The binder covered a patch of a gammaproteobacterial glutaredoxin where helices and loops present a nonpolar centre of proline, phenylalanine and methionine, bordered by arginines and glutamates. The starting design, a 94-residue minibinder, lay across this surface with its β-sheet.

Target sequence: MTQELVLYQFPACPFCQRVLRQIEQLGLDIELRDTRRDPEAKQELQQGGGRTMVPCLRIAHEDGRVEWMYESEDINRYLISRYGSTG

Starting binder sequence: GPITRAEAERFMRASTDRLRRHPGVEVVGLVNYYPGQSAAGMVSARKGNVVIDIELKRDGTVRLDLNDRPIVRAPSVDAARDRIEAALERHVFN

Modelled complex:
Amino acid sequence: MTQELVLYQFPACPFCQRVLRQIEQLGLDIELRDTRRDPEAKQELQQGGGRTMVPCLRIAHEDGRVEWMYESEDINRYLISRYGSTG
Amino acid sequence: GPITRAEAERFMRASTDRLRRHPGVEVVGLVNYYPGQSAAGMVSARKGNVVIDIELKRDGTVRLDLNDRPIVRAPSVDAARDRIEAALERHVFN
């Protein structure tokens, strides 16, 4: 489990599907929060990120800062850059 | 200028309906119009091992990705229809 990351999403969102496919391709195991089935997840997203739009990646940085990253393409660039290997 | 709600909904519904008519295609995600995003709408579908994403940006440009690879970039919804159809016929529906 990649414990510094949480993905806020719902399965029927095509932008979320783009990120979920990238997570699978990278072999990452990320906590998923479903904002349509879980009202607490939606509330966490609104309070932390400021918007209920999905997908949103919550990143707990090593310096203690929490980042809420929106936009599926930005999320995928981050995931590739941080967790991708030349492998 | 920015794509209107009516234009976005028309394009996304037409694109989704076209995909659904083809045998073996399953639409797995759809947003016809999503204000406040950089994209205006998107449909994600699957045929076999091929993932098909048609995305409409707020500036009216359209993108077709196959298995997360960009295949078509069109400057408008009007320019997109024939280019997307040709790409799908060549790479997916052949």
């Amino acid at each position: 489990m990649t414990q510094e990351l949480v993905l806020y999403q719902f399965p029927a969102c095509p932008f979320c599907q783009r990120v979920l496919r990238q997570i699978e391709q990278l072999g990452l195991d990320i906590e998923l929060r479903d904002t349509r089935r879980d009202p607490e997840a939606k509330q966490e997203l609104q309070q932390g990120g400021g918007r209920t739009m999905v997908p949103c990646l919550r990143i707990a940085h090593e310096d203690g800062r929490v980042e809420w990253m929106y936009e599926s393409e930005d999320i995928n660039r981050y995931l590739i850059s941080r967790y991708g290997s030349t492998g | 200028g920015p794509i209107t709600r009516a234009e976005a909904e028309r394009f996304m519904r037409a694109s989704t309906d076209r995909l659904r008519r083809h045998p073996g295609v399953e639409v797995v995600g759809l947003v016809n119009y999503y204000p406040g995003q950089s994209a205006a709408g998107m449909v994600s579908a699957r045929k076999g091992n091929v993932v098909i994403d048609i995305e409409l940006k707020r500036d009216g440009t359209v993108r077709l990705d196959l298995n997360d690879r960009p295949i078509v970039r069109a400057p408008s919804v009007d320019a997109a229809r024939d280019r997307i159809e040709a790409a799908l016929e060549r790479h997916v529906f052949n």

Every structure and outcome described here was predicted by computation, and none was measured in a binding experiment. Each step made substitutions in the reference, the best design up to that point. Residues belong to the binder unless identified as the target's.

## Step 1: Thr16Arg and Gly29Ala

Thr16, in the first helix, had no steady contact with the target, while Gly29, in strand 1, only grazed the target's Ala12 and Pro14. Replacing both gave a predicted gain, and this variant became the reference. Ala29 packed against those two residues, whereas Arg16 stayed out of contact. Hydrogen bonding to target Glu71 passed from Ser38 to the backbone of Gln37, which left target Met53, and Asp68 gained a hydrogen bond to target Gln25. The added methyl group may have filled a small gap, although its effect was not isolated.

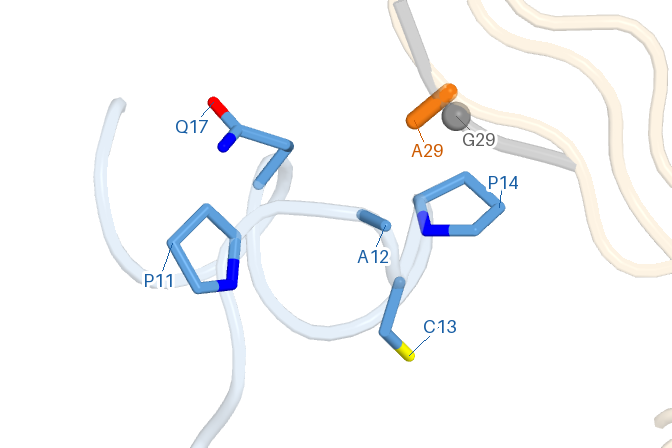
Gly29Ala beside target Ala12 and Pro14, with the old residue in gray, the new side chain in orange and target residues in blue. The close-ups each come from a single predicted structure, whose polar contacts are dashed; some don't hold up in repeat predictions, and the text doesn't count them.

## Step 2: Arg63Asn and Asp68Glu

Arg63, in strand 4, formed a salt bridge with target Glu73 while lying near the like charge of target Arg18. The loop residue Asp68 paired with target Arg21 and hydrogen-bonded to target Gln25. The variant was a much poorer predicted binder. Asn63 made no steady contact, and Glu68 kept the salt bridge but not the hydrogen bond. The lost links probably outweighed any relief from repulsion between the arginines.

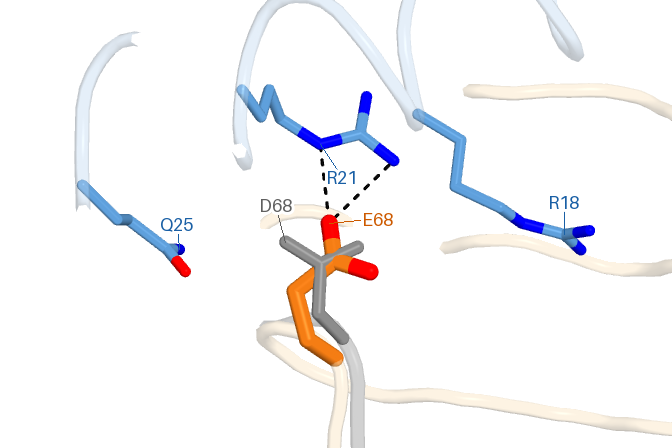
Asp68Glu with target Arg18, Arg21 and Gln25.

## Step 3: Gly41Trp, Met42Arg and Lys57Pro

In strand 2, Gly41 brushed target Phe15, and Met42 rested on the target's Pro14, Phe15 and Arg18. Lys57, in strand 3, paired with target Glu73. A large predicted loss followed, and the binder could no longer be placed reliably. Plausible causes include a positive charge forced against target Arg18, crowding by the tryptophan, and a proline that both removed a charge and disturbed its strand.

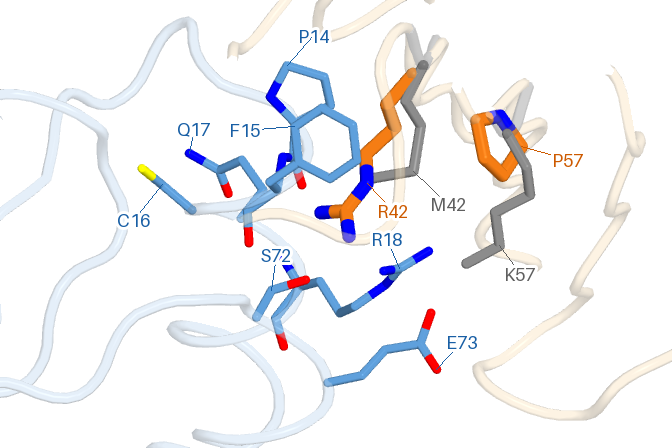
Met42Arg and Lys57Pro laid onto the reference pose, with target Pro14, Phe15, Arg18 and Glu73.

## Step 4: Ser44Pro and Asp53Lys

Ser44, in strand 2, lightly touched the target's Pro14 and Arg21, and Asp53, in strand 3, formed a salt bridge with that arginine. Predicted binding fell sharply. No dependable pose emerged, but lysine would be expected to turn an attraction into a repulsion, and proline lacks the backbone amide hydrogen used in strand pairing.

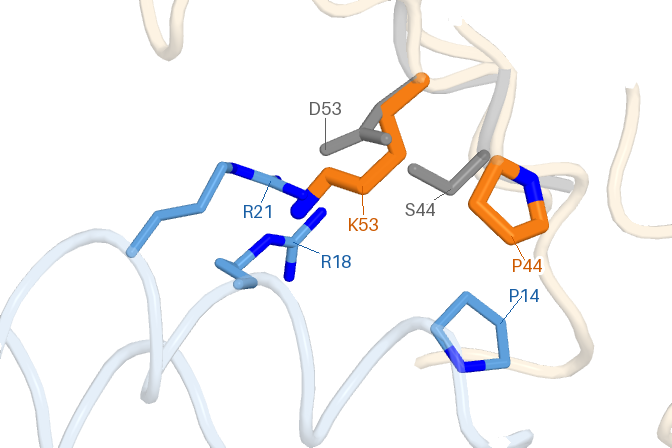
Asp53Lys and Ser44Pro laid onto the reference pose, with target Pro14, Arg18 and Arg21.

## Step 5: Val28Ser, Leu30Gly and Val62Ile

Neither Val28 in strand 1 nor Val62 in strand 4 contacted the target steadily, and Leu30 only skimmed the target's Ala12 and Pro14. The result was a better predicted binder, and all three substitutions were carried forward.

The binder shifted. Ser28 packed against target Pro14 and hydrogen-bonded to target Gln17, Asn32 settled on the target's Phe15 and Met53, and Asp53 added a salt bridge to target Arg18. Ala29 and Val31 loosened their contact with target Pro14, Gly30 made only light contact, and Ile62 made none that lasted. Smaller residues in strand 1 may have let the sheet seat differently, but no single substitution can take the credit.

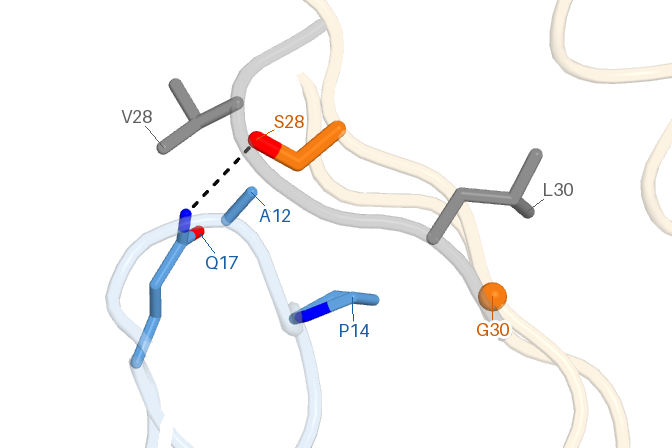
Val28Ser and Leu30Gly near target Ala12, Pro14 and Gln17, with the old binder laid onto the new pose.

## Step 6: Arg63Asn and Asp68Arg

Arg63 still bridged to target Glu73, while Asp68 packed and paired with target Arg21 and hydrogen-bonded to target Gln25. These substitutions produced a large predicted loss. Arg68 retained the hydrogen bond but set a positive charge beside target Arg21, and Asn63 fell out of contact. Asp53 also lost its bridge to target Arg18. Poorer charge matching is the likely explanation, though Arg63Asn, shared with step 2, was not tested alone.

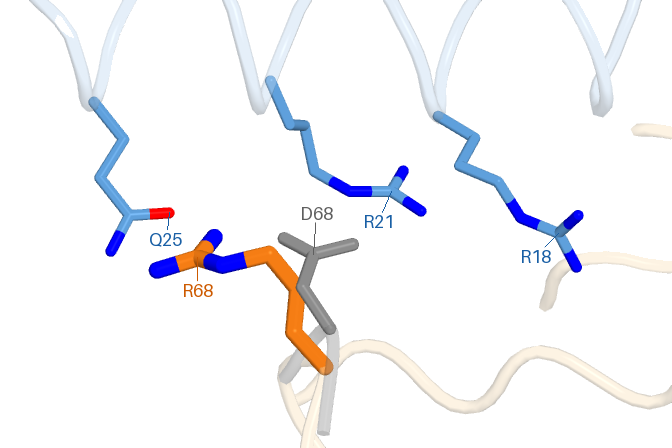
Asp68Arg with target Arg18, Arg21 and Gln25.

## Step 7: Ala29Ile and Arg63Glu

Ala29 now only grazed target Pro14, and Arg63 lay near the target's Arg18 and Glu73. The variant proved a far poorer predicted binder, with no well-defined position on the target. Glutamate might have suited the arginine, but it would also confront target Glu73 with a like charge. The branched isoleucine may additionally have been too large for its site.

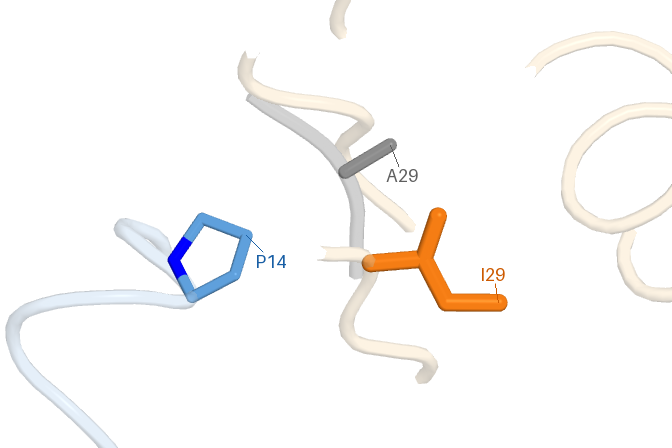
Ala29Ile beside target Pro14.

## Step 8: Tyr33Phe and Glu55Asp

Tyr33, in strand 1, made glancing contact with target Met53. Glu55, in strand 3, lay against target Phe15 and paired with target Arg18. The predicted loss was large, and the pose became uncertain. Aspartate keeps the charge but is one methylene shorter, so it may have failed to reach both partners. A role for the missing tyrosine hydroxyl cannot be excluded.

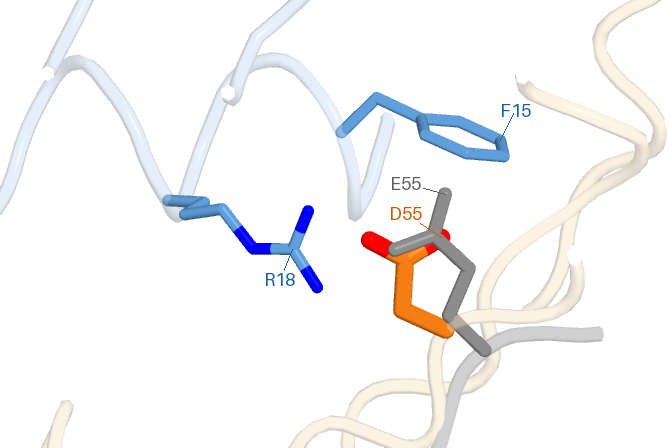
Glu55Asp laid onto the reference pose, with target Phe15 and Arg18.

## Step 9: Met42Glu, Arg46Gln and Asp53Tyr

Met42 covered the target's Pro14, Phe15 and Arg18. Arg46, also in strand 2, sat near the like charge of target Arg21, and Asp53 bridged to both of these target arginines. Together the substitutions caused a steep predicted loss and left no trustworthy pose. Placing a carboxylate on the nonpolar patch while removing one from its salt bridges probably cost more than neutralizing position 46 could return.

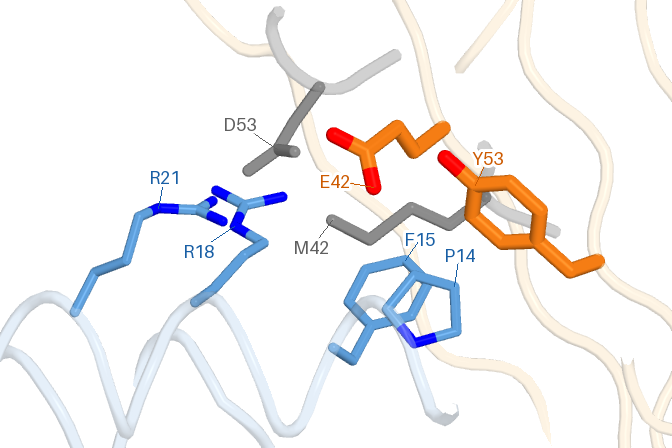
Met42Glu and Asp53Tyr with target Pro14, Phe15, Arg18 and Arg21.

## Step 10: Ser28Leu, Gly30Met and Val51Glu

Ser28 engaged the target's Pro14 and Gln17, Gly30 brushed the target's Pro14 and Phe15, and Val51, in strand 3, just reached target Arg21. This combination was a much poorer predicted binder. Although Glu51 formed a salt bridge with that arginine, the binder shifted, Leu28 lost contact, and Asn32 left the target's Phe15 and Met53. Much of the rearrangement in step 5 was thus reversed, suggesting that it depended on small residues at position 28, 30 or both.

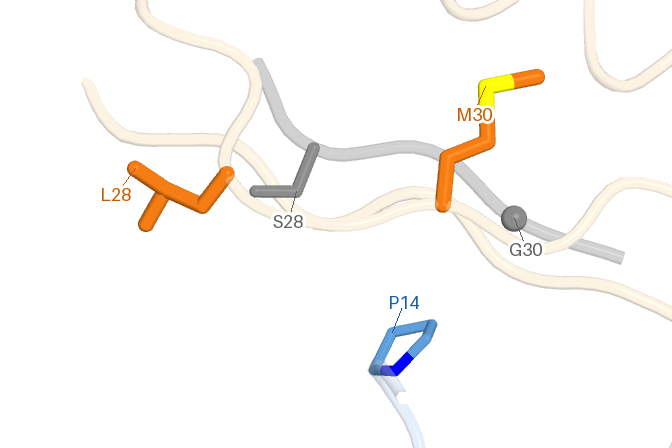
Ser28Leu and Gly30Met near target Pro14, with the old binder laid onto the new pose.

## Step 11: Ala29Ser and Tyr34His

Ala29 lightly touched target Pro14. Farther along strand 1, Tyr34 packed against the target's Met53 and Glu71 and hydrogen-bonded to the latter. A large predicted loss resulted. His34 rested on the target's Arg51 and Met53 without engaging the glutamate, Ser29 made only faint contacts, and Asn32 came away from target Met53. The reach of the tyrosine and its hydroxyl may have mattered most.

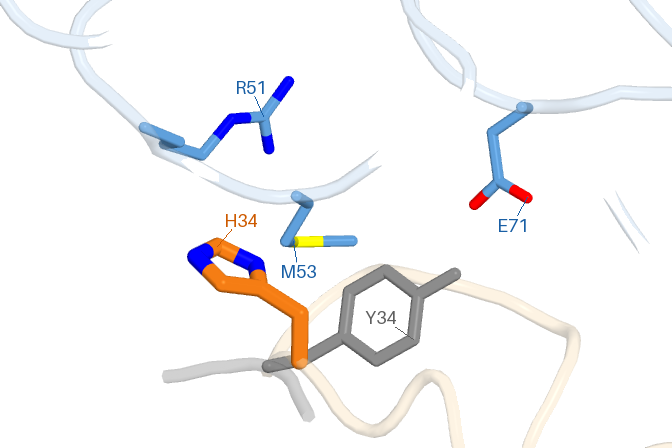
Tyr34His with target Arg51, Met53 and Glu71.

## Step 12: Gly36Asp and Glu89Arg

Gly36 lay in a loop and Glu89 in the second helix, neither in steady contact with the target. The pair brought a predicted gain and entered the reference. Neither new side chain made a steady contact either, so the interface contacts do not explain the improvement.

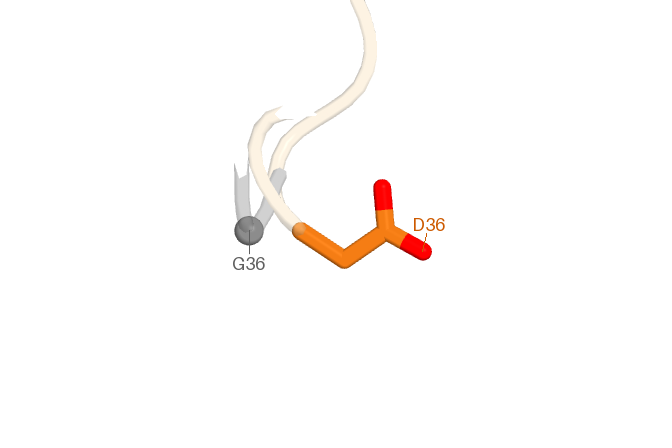
Gly36Asp, with no target residue near enough to be drawn.

## Step 13: Tyr33Trp and Ser44Gly

Tyr33 skimmed target Met53, and Ser44 lay just within reach of the target's Pro14, Gln17 and Arg21. The variant suffered a large predicted loss and could not be positioned with confidence. Such light contacts hardly account for this. Glycine may have destabilized strand 2, or the larger ring may have fitted poorly at position 33.

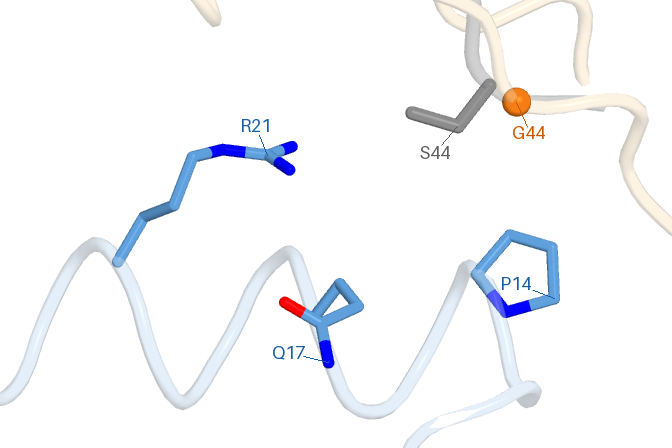
Ser44Gly with target Pro14, Gln17 and Arg21.

## Step 14: Val43Met and Lys57Arg

Val43, in strand 2, grazed target Pro14, and Lys57 paired with target Glu73. Substituting them gave a far poorer predicted binder. Arg57 preserved the salt bridge, and Met43 had no steady contact. Elsewhere, Asn32 lost a hydrogen bond that it made in the reference to the backbone of target Val54, and Glu55 lifted off target Phe15. The larger side chains may have disturbed the seating of the sheet.

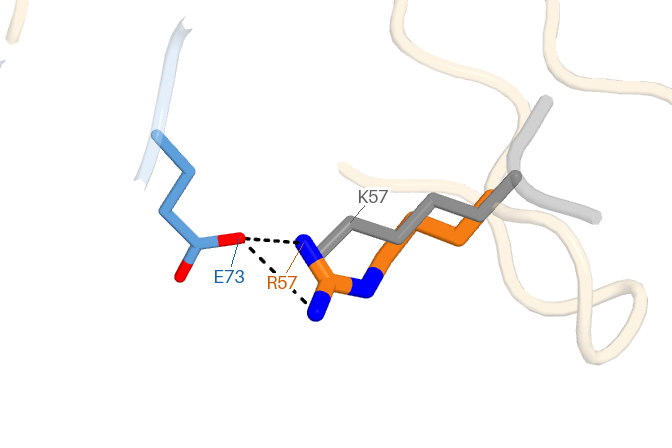
Lys57Arg beside target Glu73.

## Step 15: Ala40Pro, Met42Leu and Asp68Ala

Ala40, in strand 2, packed against target Phe15 alongside Met42, while Asp68 held the target's Arg21 and Gln25. The outcome was a large predicted loss. Leu42 kept the same partners as methionine, but Pro40 scarcely reached the phenylalanine and Ala68 lost contact. Asn32 and Glu55 gave up the same interactions as in step 14. The strand proline and the missing carboxylate seem likelier causes than the leucine.

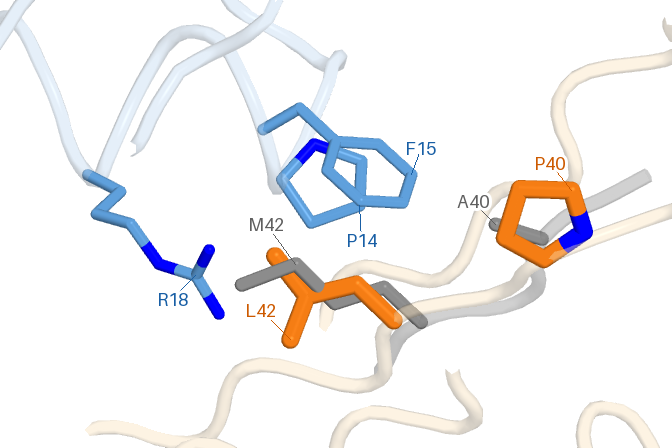
Met42Leu and Ala40Pro with target Pro14, Phe15 and Arg18.

## Step 16: Asn32Met and Glu55Gln

Asn32 lay on the target's Phe15 and Met53 and hydrogen-bonded to the backbone of target Val54. Glu55 touched the same phenylalanine and paired with target Arg18. There was a predicted loss, though a smaller one than in the preceding step. Met32 kept the packing without the hydrogen bond, and Gln55 made only light contacts. Asp65 and Asp68 formed new salt bridges to target Arg18, which may have partly compensated.

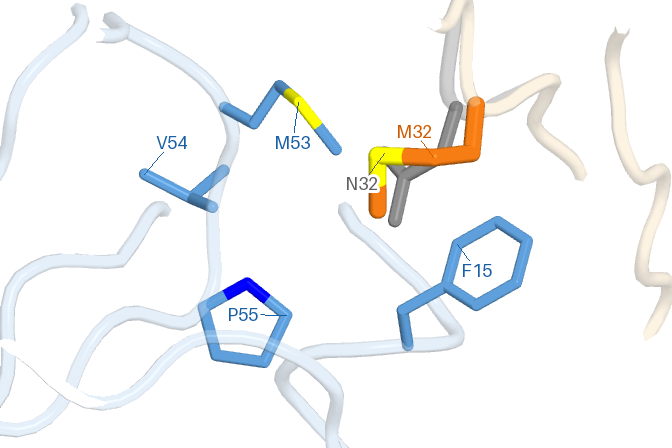
Asn32Met with target Phe15, Met53 and Val54.

## Step 17: Ser44Asp and Arg46Leu

Ser44 brushed the target's Pro14, Gln17 and Arg21, and Arg46 held its positive charge near that arginine. Predicted binding dropped steeply, and no reliable pose remained. Charge alone would have favored this pair. Perhaps aspartate was costly to bury beside the target's proline, or Arg46 served a role within the binder.

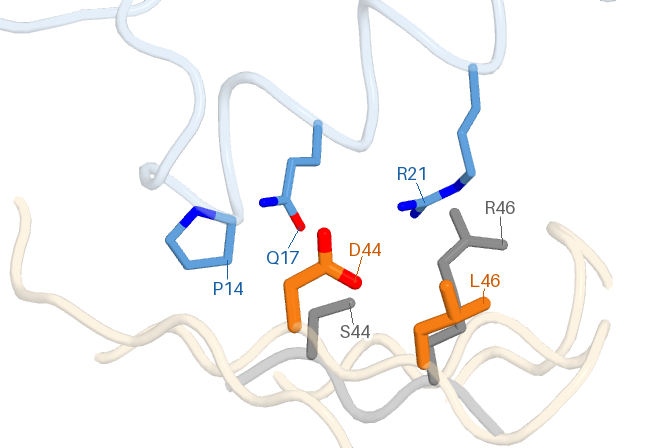
Ser44Asp and Arg46Leu laid onto the reference pose, with target Pro14, Gln17 and Arg21.

## Step 18: Val31Asn and Met42Leu

Val31, in strand 1, lightly touched target Phe15, and Met42 spanned the target's Pro14, Phe15 and Arg18. The variant was a much poorer predicted binder whose placement was uncertain. Because Leu42 had maintained its packing in step 15, suspicion falls on Asn31, which is polar and less suited to a strand than valine. Both leucine variants fared badly, however, so leucine was not cleared.

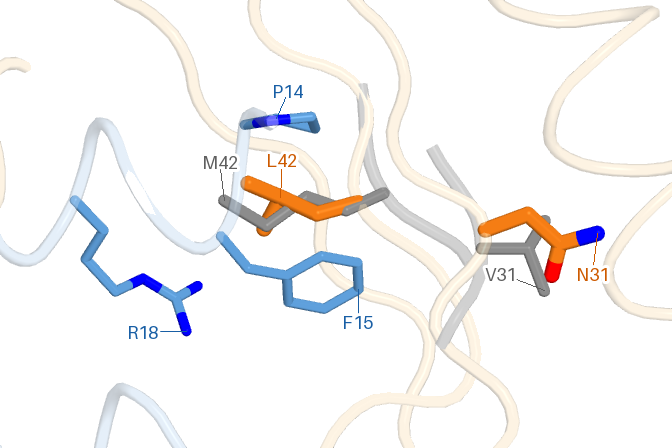
Met42Leu and Val31Asn laid onto the reference pose, with target Pro14, Phe15 and Arg18.

## Step 19: Glu55Gln, Lys57His and Asp65Gln

Glu55 and Lys57 formed salt bridges with the target's Arg18 and Glu73, respectively, and Asp65, in strand 4, just reached that arginine. The three substitutions led to a large predicted loss. Both bridges disappeared, although Gln65 hydrogen-bonded to target Arg18 and Asp53 packed against it. The loss may have exceeded that of step 16 because Lys57 was also gone and position 65 could no longer supply a replacement charge.

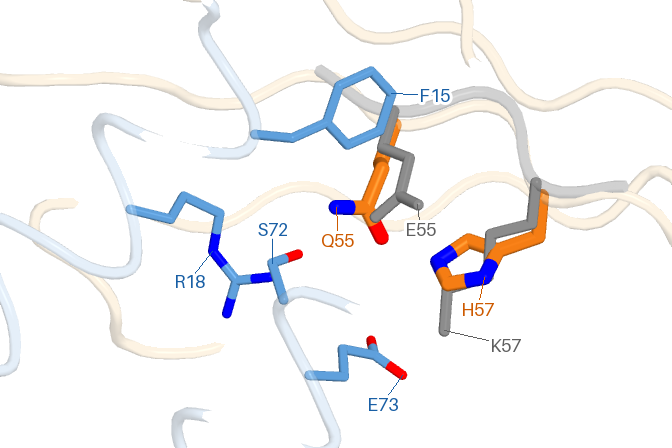
Glu55Gln and Lys57His with target Phe15, Arg18 and Glu73.

## The resulting design

The best design was the reference established in step 12, a far better predicted binder than the start, with a confidently modelled interface. It carried Thr16Arg, Val28Ser, Gly29Ala, Leu30Gly, Gly36Asp, Val62Ile and Glu89Arg.

Final binder sequence: GPITRAEAERFMRASRDRLRRHPGVEVSAGVNYYPDQSAAGMVSARKGNVVIDIELKRDGTIRLDLNDRPIVRAPSVDAARDRIEAALRRHVFN

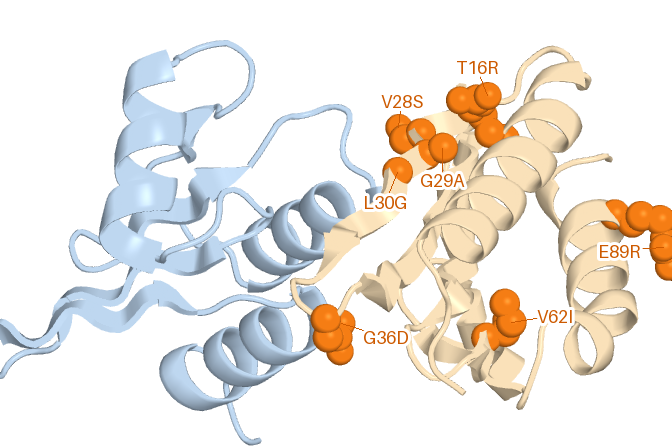
The whole final complex, with the target in pale blue, the binder in pale orange and side chains that differ from the start as orange spheres.

Because substitutions always came in groups, the preferences of individual positions remain inferences. At the centre, the predictions favored nonpolar cover from Met42 over the target's Pro14 and Phe15, with Ala40 also against the phenylalanine. Along strand 1, they favored small residues at 28 and 30, and side chains that both pack and hydrogen-bond: Ser28 at the target's Pro14 and Gln17, Asn32 at its Phe15, Met53 and Val54 backbone, and Tyr34 at its Met53 and Glu71.

Around this centre, the predictions favored complementary charges, with Asp53 and Asp68 facing target Arg21, the longer Glu55 reaching target Arg18, and Lys57 and Arg63 facing target Glu73. They disfavored designs that removed or reversed these charges, put proline into the strands, restored bulk at 28 and 30, or placed charged or polar groups at 42 or 31, beside the target's nonpolar patch.